The target is a YgiT-type zinc finger domain-containing protein from unclassified Candidatus Altiarchaeales.

Target sequence: MKTCYSCKGNVVRKKINIEINGVVVQDVEAEVCERCGEEYFNTRTATFIQNVARFVEKEKAQVMATPVSA

Starting binder: HLSKEEIIEKMKEIAREIVRKDLRDEVERNGGLIEVEVVKDESDSLIVRVEMLVYIGGRLMVRMNFSFNRRSKRGYVFVTYDDPVKILPFTLN

Co-folded model of the target and the binder:
Amino acid sequence: MKTCYSCKGNVVRKKINIEINGVVVQDVEAEVCERCGEEYFNTRTATFIQNVARFVEKEKAQVMATPVSA
Amino acid sequence: HLSKEEIIEKMKEIAREIVRKDLRDEVERNGGLIEVEVVKDESDSLIVRVEMLVYIGGRLMVRMNFSFNRRSKRGYVFVTYDDPVKILPFTLN
């Protein structure tokens, strides 16, 4: 992509950390708008992040439904 | 307590707001009309999870994957244009 969808500013490729569902995914390649800071990911990277988010959701659901052992 | 259907309707409104911001020129050229179609529903009792297709002028413009946790009242949406994906957090009521 050449310009930001939100503000038409230039995007630059850099590595960032992204938090999803309370988990930080480190060193993720992204294109970041230098004007507004909006962060964009390619499909492969976004799929990985989504899988992390879904995994965390399942772990939280299982913990909440299972009695905590003393 | 929001029903699944109420949550989905709120998600559709979020989808329209995103598109009005990011694709403003296209929306205006088409009279402000934004069509949202739910094409996948993978919800369970805790998580409302749907995929939406968003059309402007009959053309598919954006694919959105919503996930909302009924317990935490927090969610996120993956907004996919041609190739780039934007990931946005949100909360409901």

All structures and binding outcomes here are computational predictions, and none has been measured.

What happens when the binder's threonine 91 changes to valine? The design is expected to be a stronger binder, and it becomes the parent sequence, the base for further edits. Neither residue keeps a steady contact with the target, so the interface doesn't explain the gain. Valine may simply suit the binder's fifth strand better.

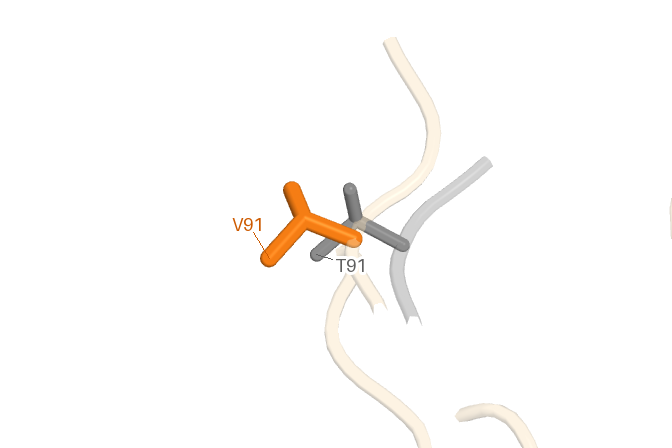
Threonine 91 to valine, with no target residue near enough to draw; close-ups show old side chains in gray, new ones in orange and target residues in blue. Throughout, dashed lines are the polar contacts of just the one model drawn; a bond that most other predictions lack is treated as absent in the text.

How about aspartate 22 to tyrosine together with valine 85 to isoleucine? The pair brings a large predicted loss and is dropped. In the parent sequence, Asp22 in the first helix rests against target Tyr5 and hydrogen-bonds to Ser6, while Val85 pairs its backbone with target Phe41 and touches Ala46. Both replacements are bulkier, but the design cannot be placed reliably on the target, and neither edit can be blamed alone.

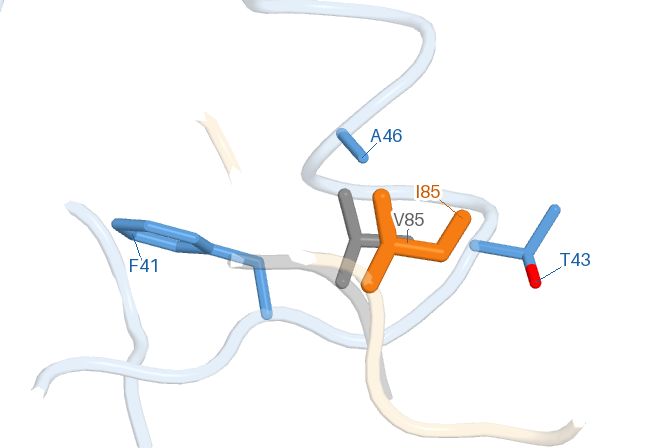
Valine 85 to isoleucine, beside target Phe41, Thr43 and Ala46.

What does tyrosine 76 to methionine do on the fourth strand? It is predicted to destabilize the complex, so tyrosine stays. Tyr76 lies against target Ile20, Ala53 and Glu57, and hydrogen-bonds to that glutamate. Methionine keeps only the Ile20 contact. A broad ring with a polar tip seems to suit this mixed surface.

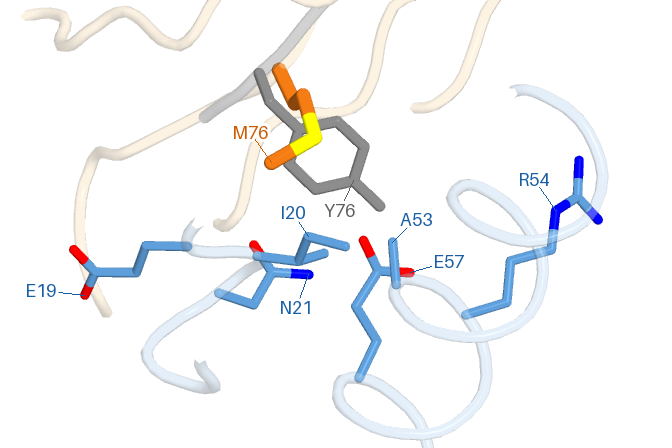
Tyrosine 76 to methionine, with target residues including Ile20, Ala53 and Glu57.

How does arginine 49 to asparagine fare on the second strand? By the model, this design is less likely to bind, and it is set aside. Arginine forms a salt bridge with target Glu57, though it also lies against the target's like-charged Arg54. The short asparagine only grazes Arg54, and both the bridge and binder Tyr76's hydrogen bond to Glu57 disappear. Losing both may be what hurts.

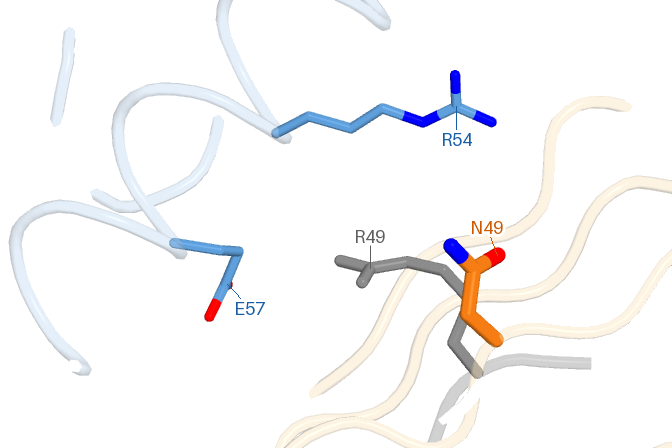
Arginine 49 to asparagine, near target Arg54 and Glu57.

What about threonine 80 to tryptophan? The predicted gain is large, and this design becomes the parent sequence. Threonine has no lasting target contact from the fourth strand, whereas the big indole ring reaches Thr43 and Ala46 on the target's helix. Binder Asn65 also gains a hydrogen bond to target Gln50, while binder Asp83 loses one to Thr43. Burying more helix surface probably drives the improvement.

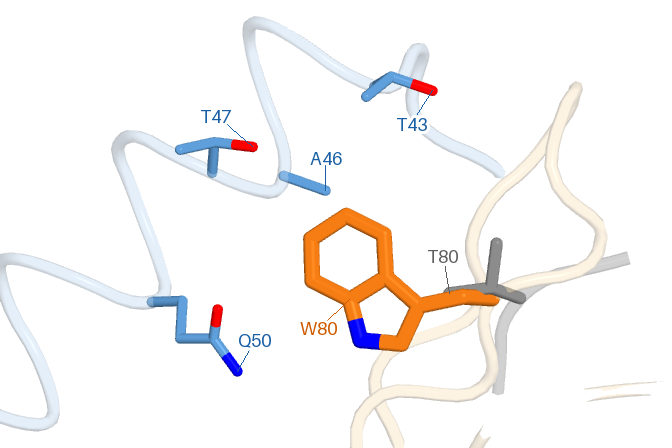
Threonine 80 to tryptophan, facing target Thr43, Ala46, Thr47 and Gln50.

What comes of pairing serine 45 to proline with tyrosine 81 to phenylalanine? Predicted binding is about the same, and neither edit is kept. Loop position 45 has no lasting hold on the target either way. Phenylalanine sits against target Tyr5 as tyrosine does, suggesting that the hydroxyl at 81 adds little.

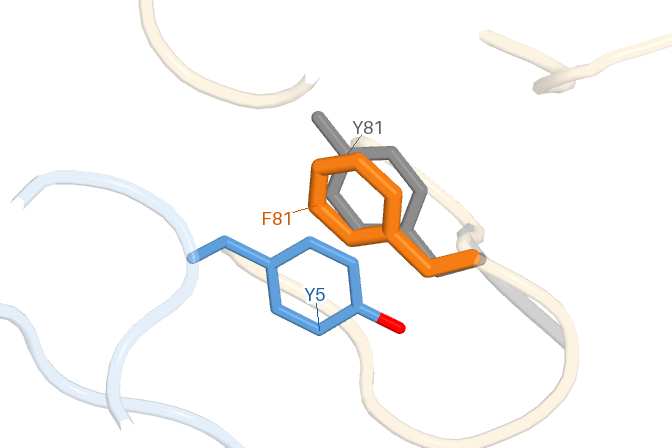
Tyrosine 81 to phenylalanine, next to target Tyr5.

And lysine 73 to glycine? The model sees essentially no change, so the parent sequence stands. Neither residue engages the target from this part of the fourth strand, which may be why a whole side chain can go unmissed.

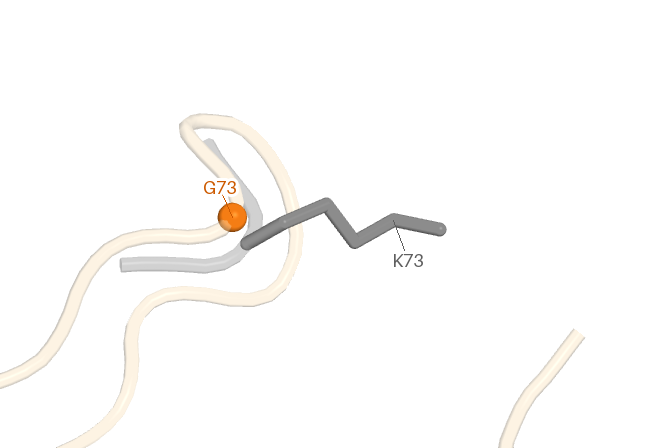
Lysine 73 to glycine, with no target residue close enough to show.

What is the effect of tyrosine 81 to histidine? This design is expected to be a much weaker binder and is discarded. Histidine still meets target Tyr5, but the binder's Leu23 no longer does. A smaller, more polar ring may be a poor partner in the hydrophobic cluster around Tyr5.

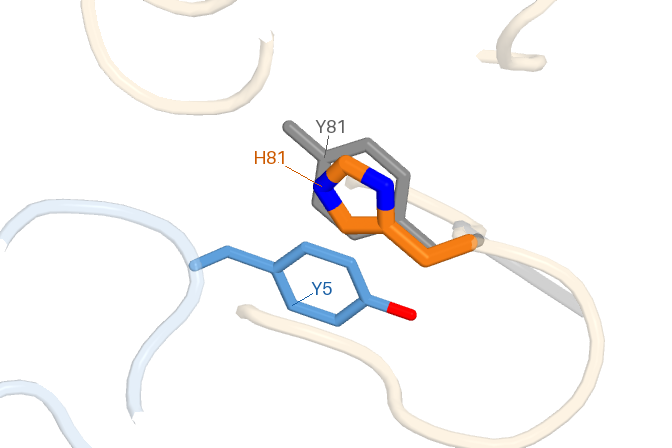
Tyrosine 81 to histidine, alongside target Tyr5.

How does tyrosine 81 to methionine do? It gives a predicted loss, and Tyr81 remains. Methionine touches target Tyr5 and Tyr40, but hydrogen bonds from binder Asn65 to target Gln50 and from binder Lys86 to target Ser6 are lost. The site appears to prefer a six-membered aromatic ring to a flexible hydrophobic chain.

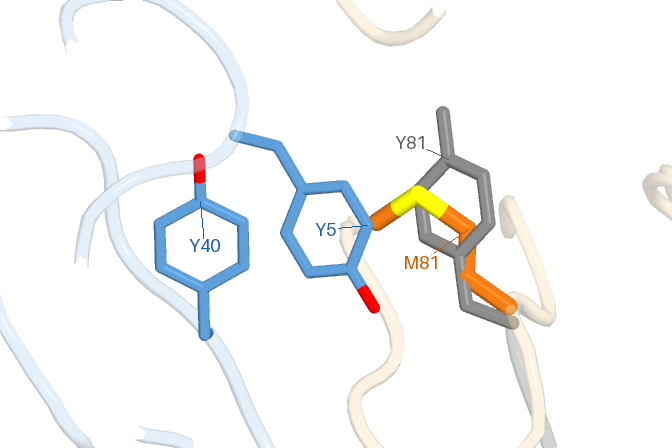
Tyrosine 81 to methionine, with target Tyr5 and Tyr40.

What if lysine 21 to arginine is combined with tyrosine 81 to glutamate? Together they are predicted to destabilize the complex severely, and both are dropped. Lys21 leans on target Ser6, whereas arginine just brushes target Glu38. Glu81 scarcely reaches target Tyr5, and the binder's Asp22 and Leu23 stop packing against that ring. A charge at 81 is a plausible cause, though the arginine may contribute.

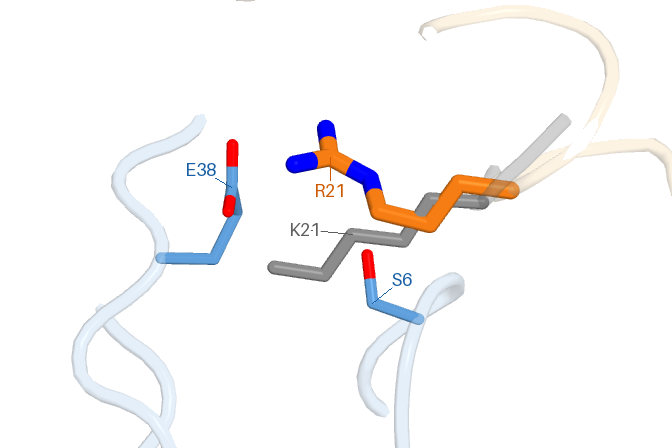
Lysine 21 to arginine, near target Ser6 and Glu38.

Where does phenylalanine 78 to leucine lead? To a large predicted loss, so phenylalanine is retained. From the fourth strand, its ring spans target Ile20, Ala46, Ile49 and Gln50. Leucine misses both isoleucines. Although hydrophobic, it seems too small to fill this patch.

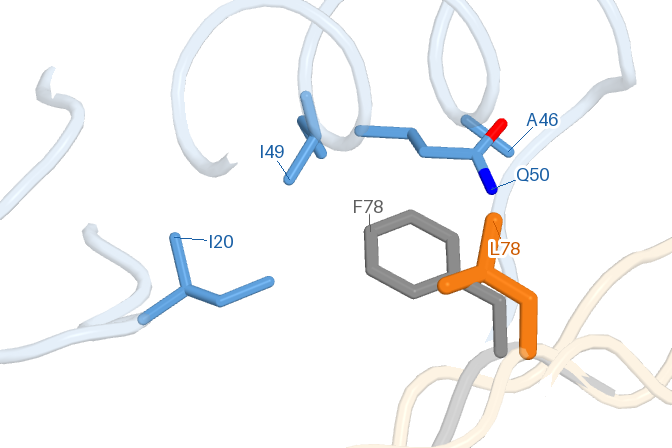
Phenylalanine 78 to leucine, among target Ile20, Ala46, Ile49 and Gln50.

What does lysine 86 to arginine bring on the fifth strand? The design is far less likely to bind, by the model, and is not kept. Arginine preserves the salt bridge to target Glu38 and the contact with Tyr40, but lacks lysine's hydrogen bond to target Ser6 and its packing against Glu38. The charge is the same, so the broader guanidinium group probably fits less well.

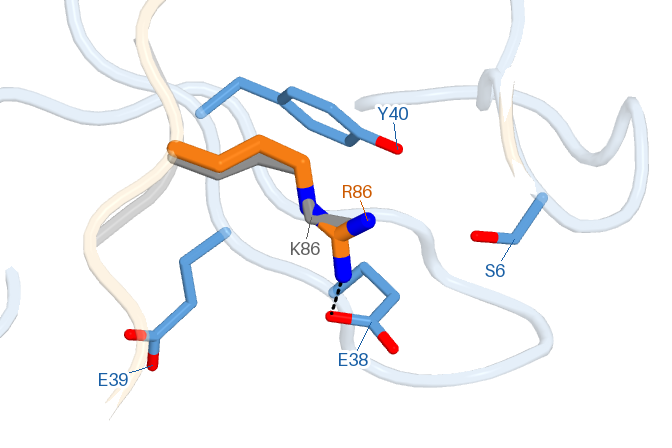
Lysine 86 to arginine, with target Ser6, Glu38, Glu39 and Tyr40.

What about aspartate 82 to serine, in the loop before the fifth strand? A much weaker binder is expected, and the edit is dropped. Asp82 only skims target Thr43, and the serine design has no trustworthy bound structure. The contacts don't explain a loss this large, though a change in loop shape might.

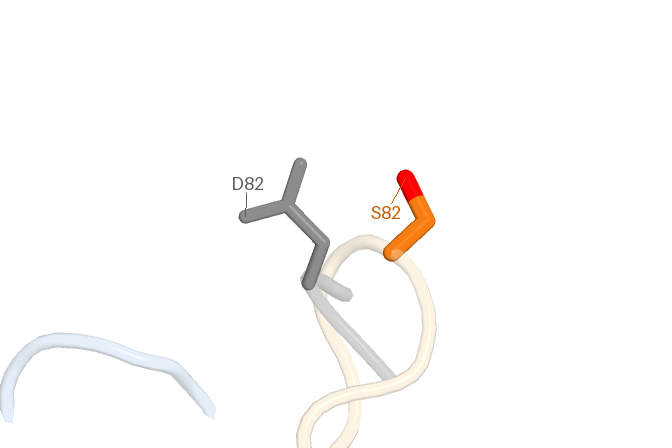
Aspartate 82 to serine, with no target residue within drawing range.

What follows from serine 67 to tyrosine on the third strand? The result is a predicted loss, so serine stays. Its hydrogen bond to target Glu57 gives way to simple packing, and binder Phe78 loses touch with target Ala46. A small polar residue seems the better partner for the glutamate here.

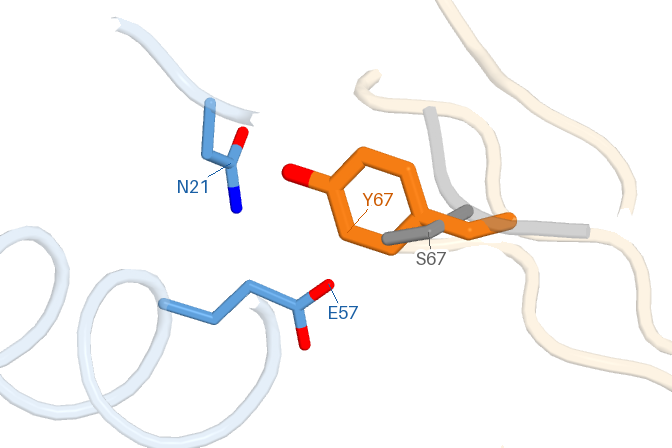
Serine 67 to tyrosine, near target Asn21 and Glu57.

How do aspartate 82 to proline and proline 84 to alanine fare together? They are predicted to stabilize the complex, and both enter the parent sequence. Pro82 lightly touches target Tyr5, while Ala84 keeps the old proline's contacts with target Met1 and Tyr40 but gives up Tyr5. Binder Asp83 now nestles against Met1 and Tyr5 and hydrogen-bonds to the latter. Moving the proline may reshape the loop favorably, but neither edit can be credited alone.

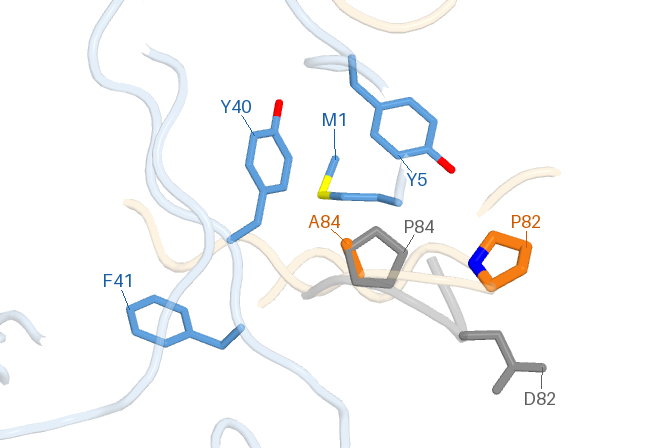
Aspartate 82 to proline and proline 84 to alanine, with target Met1, Tyr5, Tyr40 and Phe41.

And tyrosine 76 to isoleucine with phenylalanine 78 to threonine? This design is expected to be a weaker binder and is set aside. Ile76 makes only glancing contact with target Ile20, Asn21 and Ala53, and Thr78 trades the ring's packing for a hydrogen bond to target Gln50. That bond apparently can't make up for the lost aromatic surfaces.

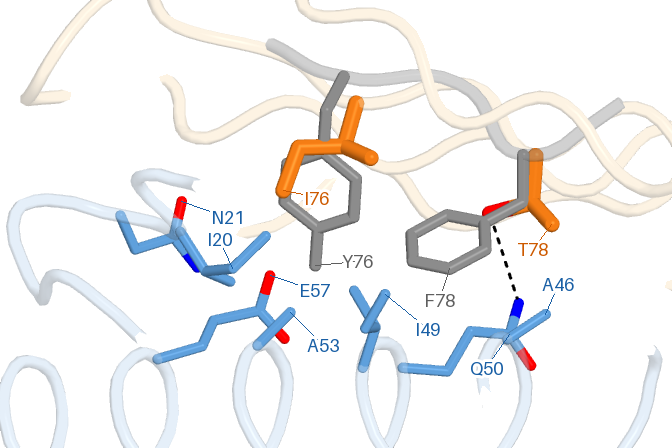
Tyrosine 76 to isoleucine and phenylalanine 78 to threonine, with target residues including Ile20, Gln50 and Ala53.

What does arginine 49 to glutamine do? Predicted binding holds about level, and arginine stays. Glutamine only brushes target Arg54 and Glu57, so losing the salt bridge may be offset by relief from charge repulsion. Unlike asparagine in the earlier design, it leaves binder Tyr76's hydrogen bond to Glu57 intact.

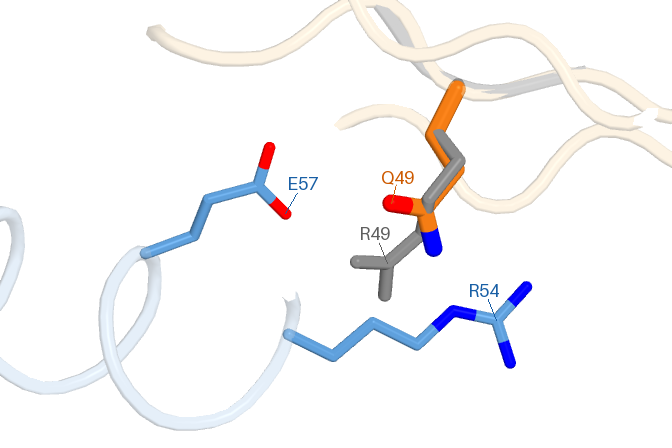
Arginine 49 to glutamine, near target Arg54 and Glu57.

How do serine 45 to proline and tyrosine 81 to phenylalanine behave in the current parent sequence? Again there is little predicted change, and they are not adopted. Position 45 still doesn't consistently touch the target, and either ring at 81 rests against target Tyr5.

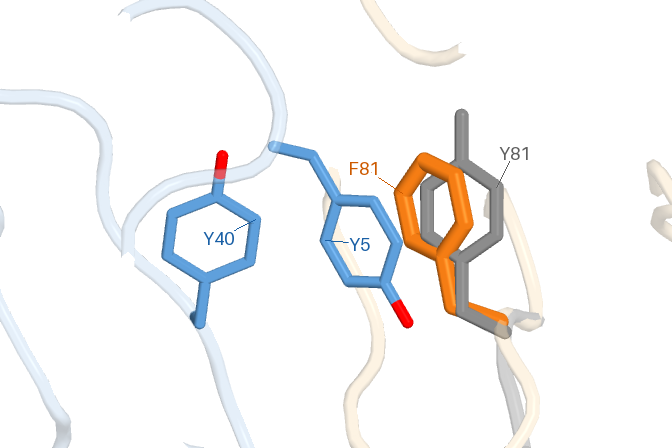
Tyrosine 81 to phenylalanine, beside target Tyr5 and Tyr40.

What happens with valine 85 to tyrosine? The predicted loss is large, and valine stays. Tyrosine keeps the backbone bond to target Phe41 and covers target Thr43 as well as Ala46. Binder Trp80 loses both those helix contacts, suggesting that the two rings compete for one surface.

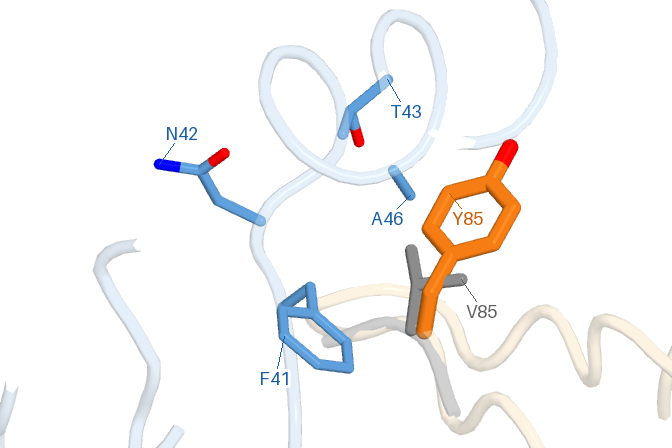
Valine 85 to tyrosine, with target Phe41, Asn42, Thr43 and Ala46.

The best design carries threonine 80 to tryptophan, aspartate 82 to proline, proline 84 to alanine and threonine 91 to valine, and is expected to be a much stronger binder than the start.

Final binder: HLSKEEIIEKMKEIAREIVRKDLRDEVERNGGLIEVEVVKDESDSLIVRVEMLVYIGGRLMVRMNFSFNRRSKRGYVFVWYPDAVKILPFVLN

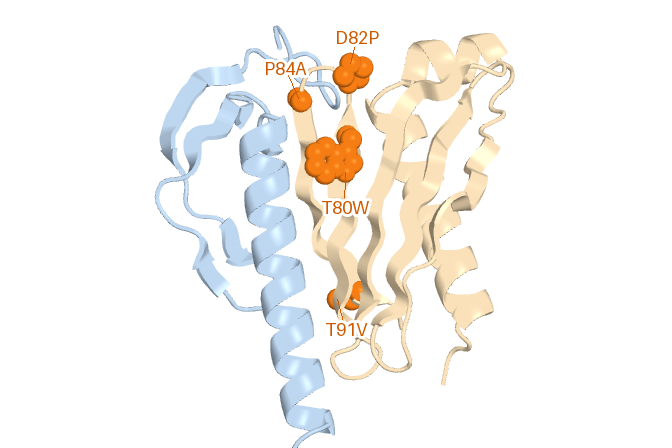
The final complex, with the target pale blue, the binder pale orange and side chains that differ from the start as orange spheres.

Against this target, the predictions favor an aromatic fourth strand: Tyr76 and Phe78 over target Ile20 and the neighboring helix, Trp80 on target Thr43 and Ala46, and tyrosine or phenylalanine at 81 against target Tyr5. On the fifth strand they favor a compact Val85 pairing with the backbone of target Phe41, and Lys86 reaching target Glu38 and Ser6. They also prefer a small hydrogen-bonding residue at 67 and arginine or glutamine at 49, both near target Glu57, along with Val91 and the pairing of Pro82 with Ala84 in the binder. They argue against smaller, nonaromatic residues at 76 and 78, histidine or methionine at 81, serine at 82, bulky rings at 67 or 85, and even the conservative switch to arginine at 86.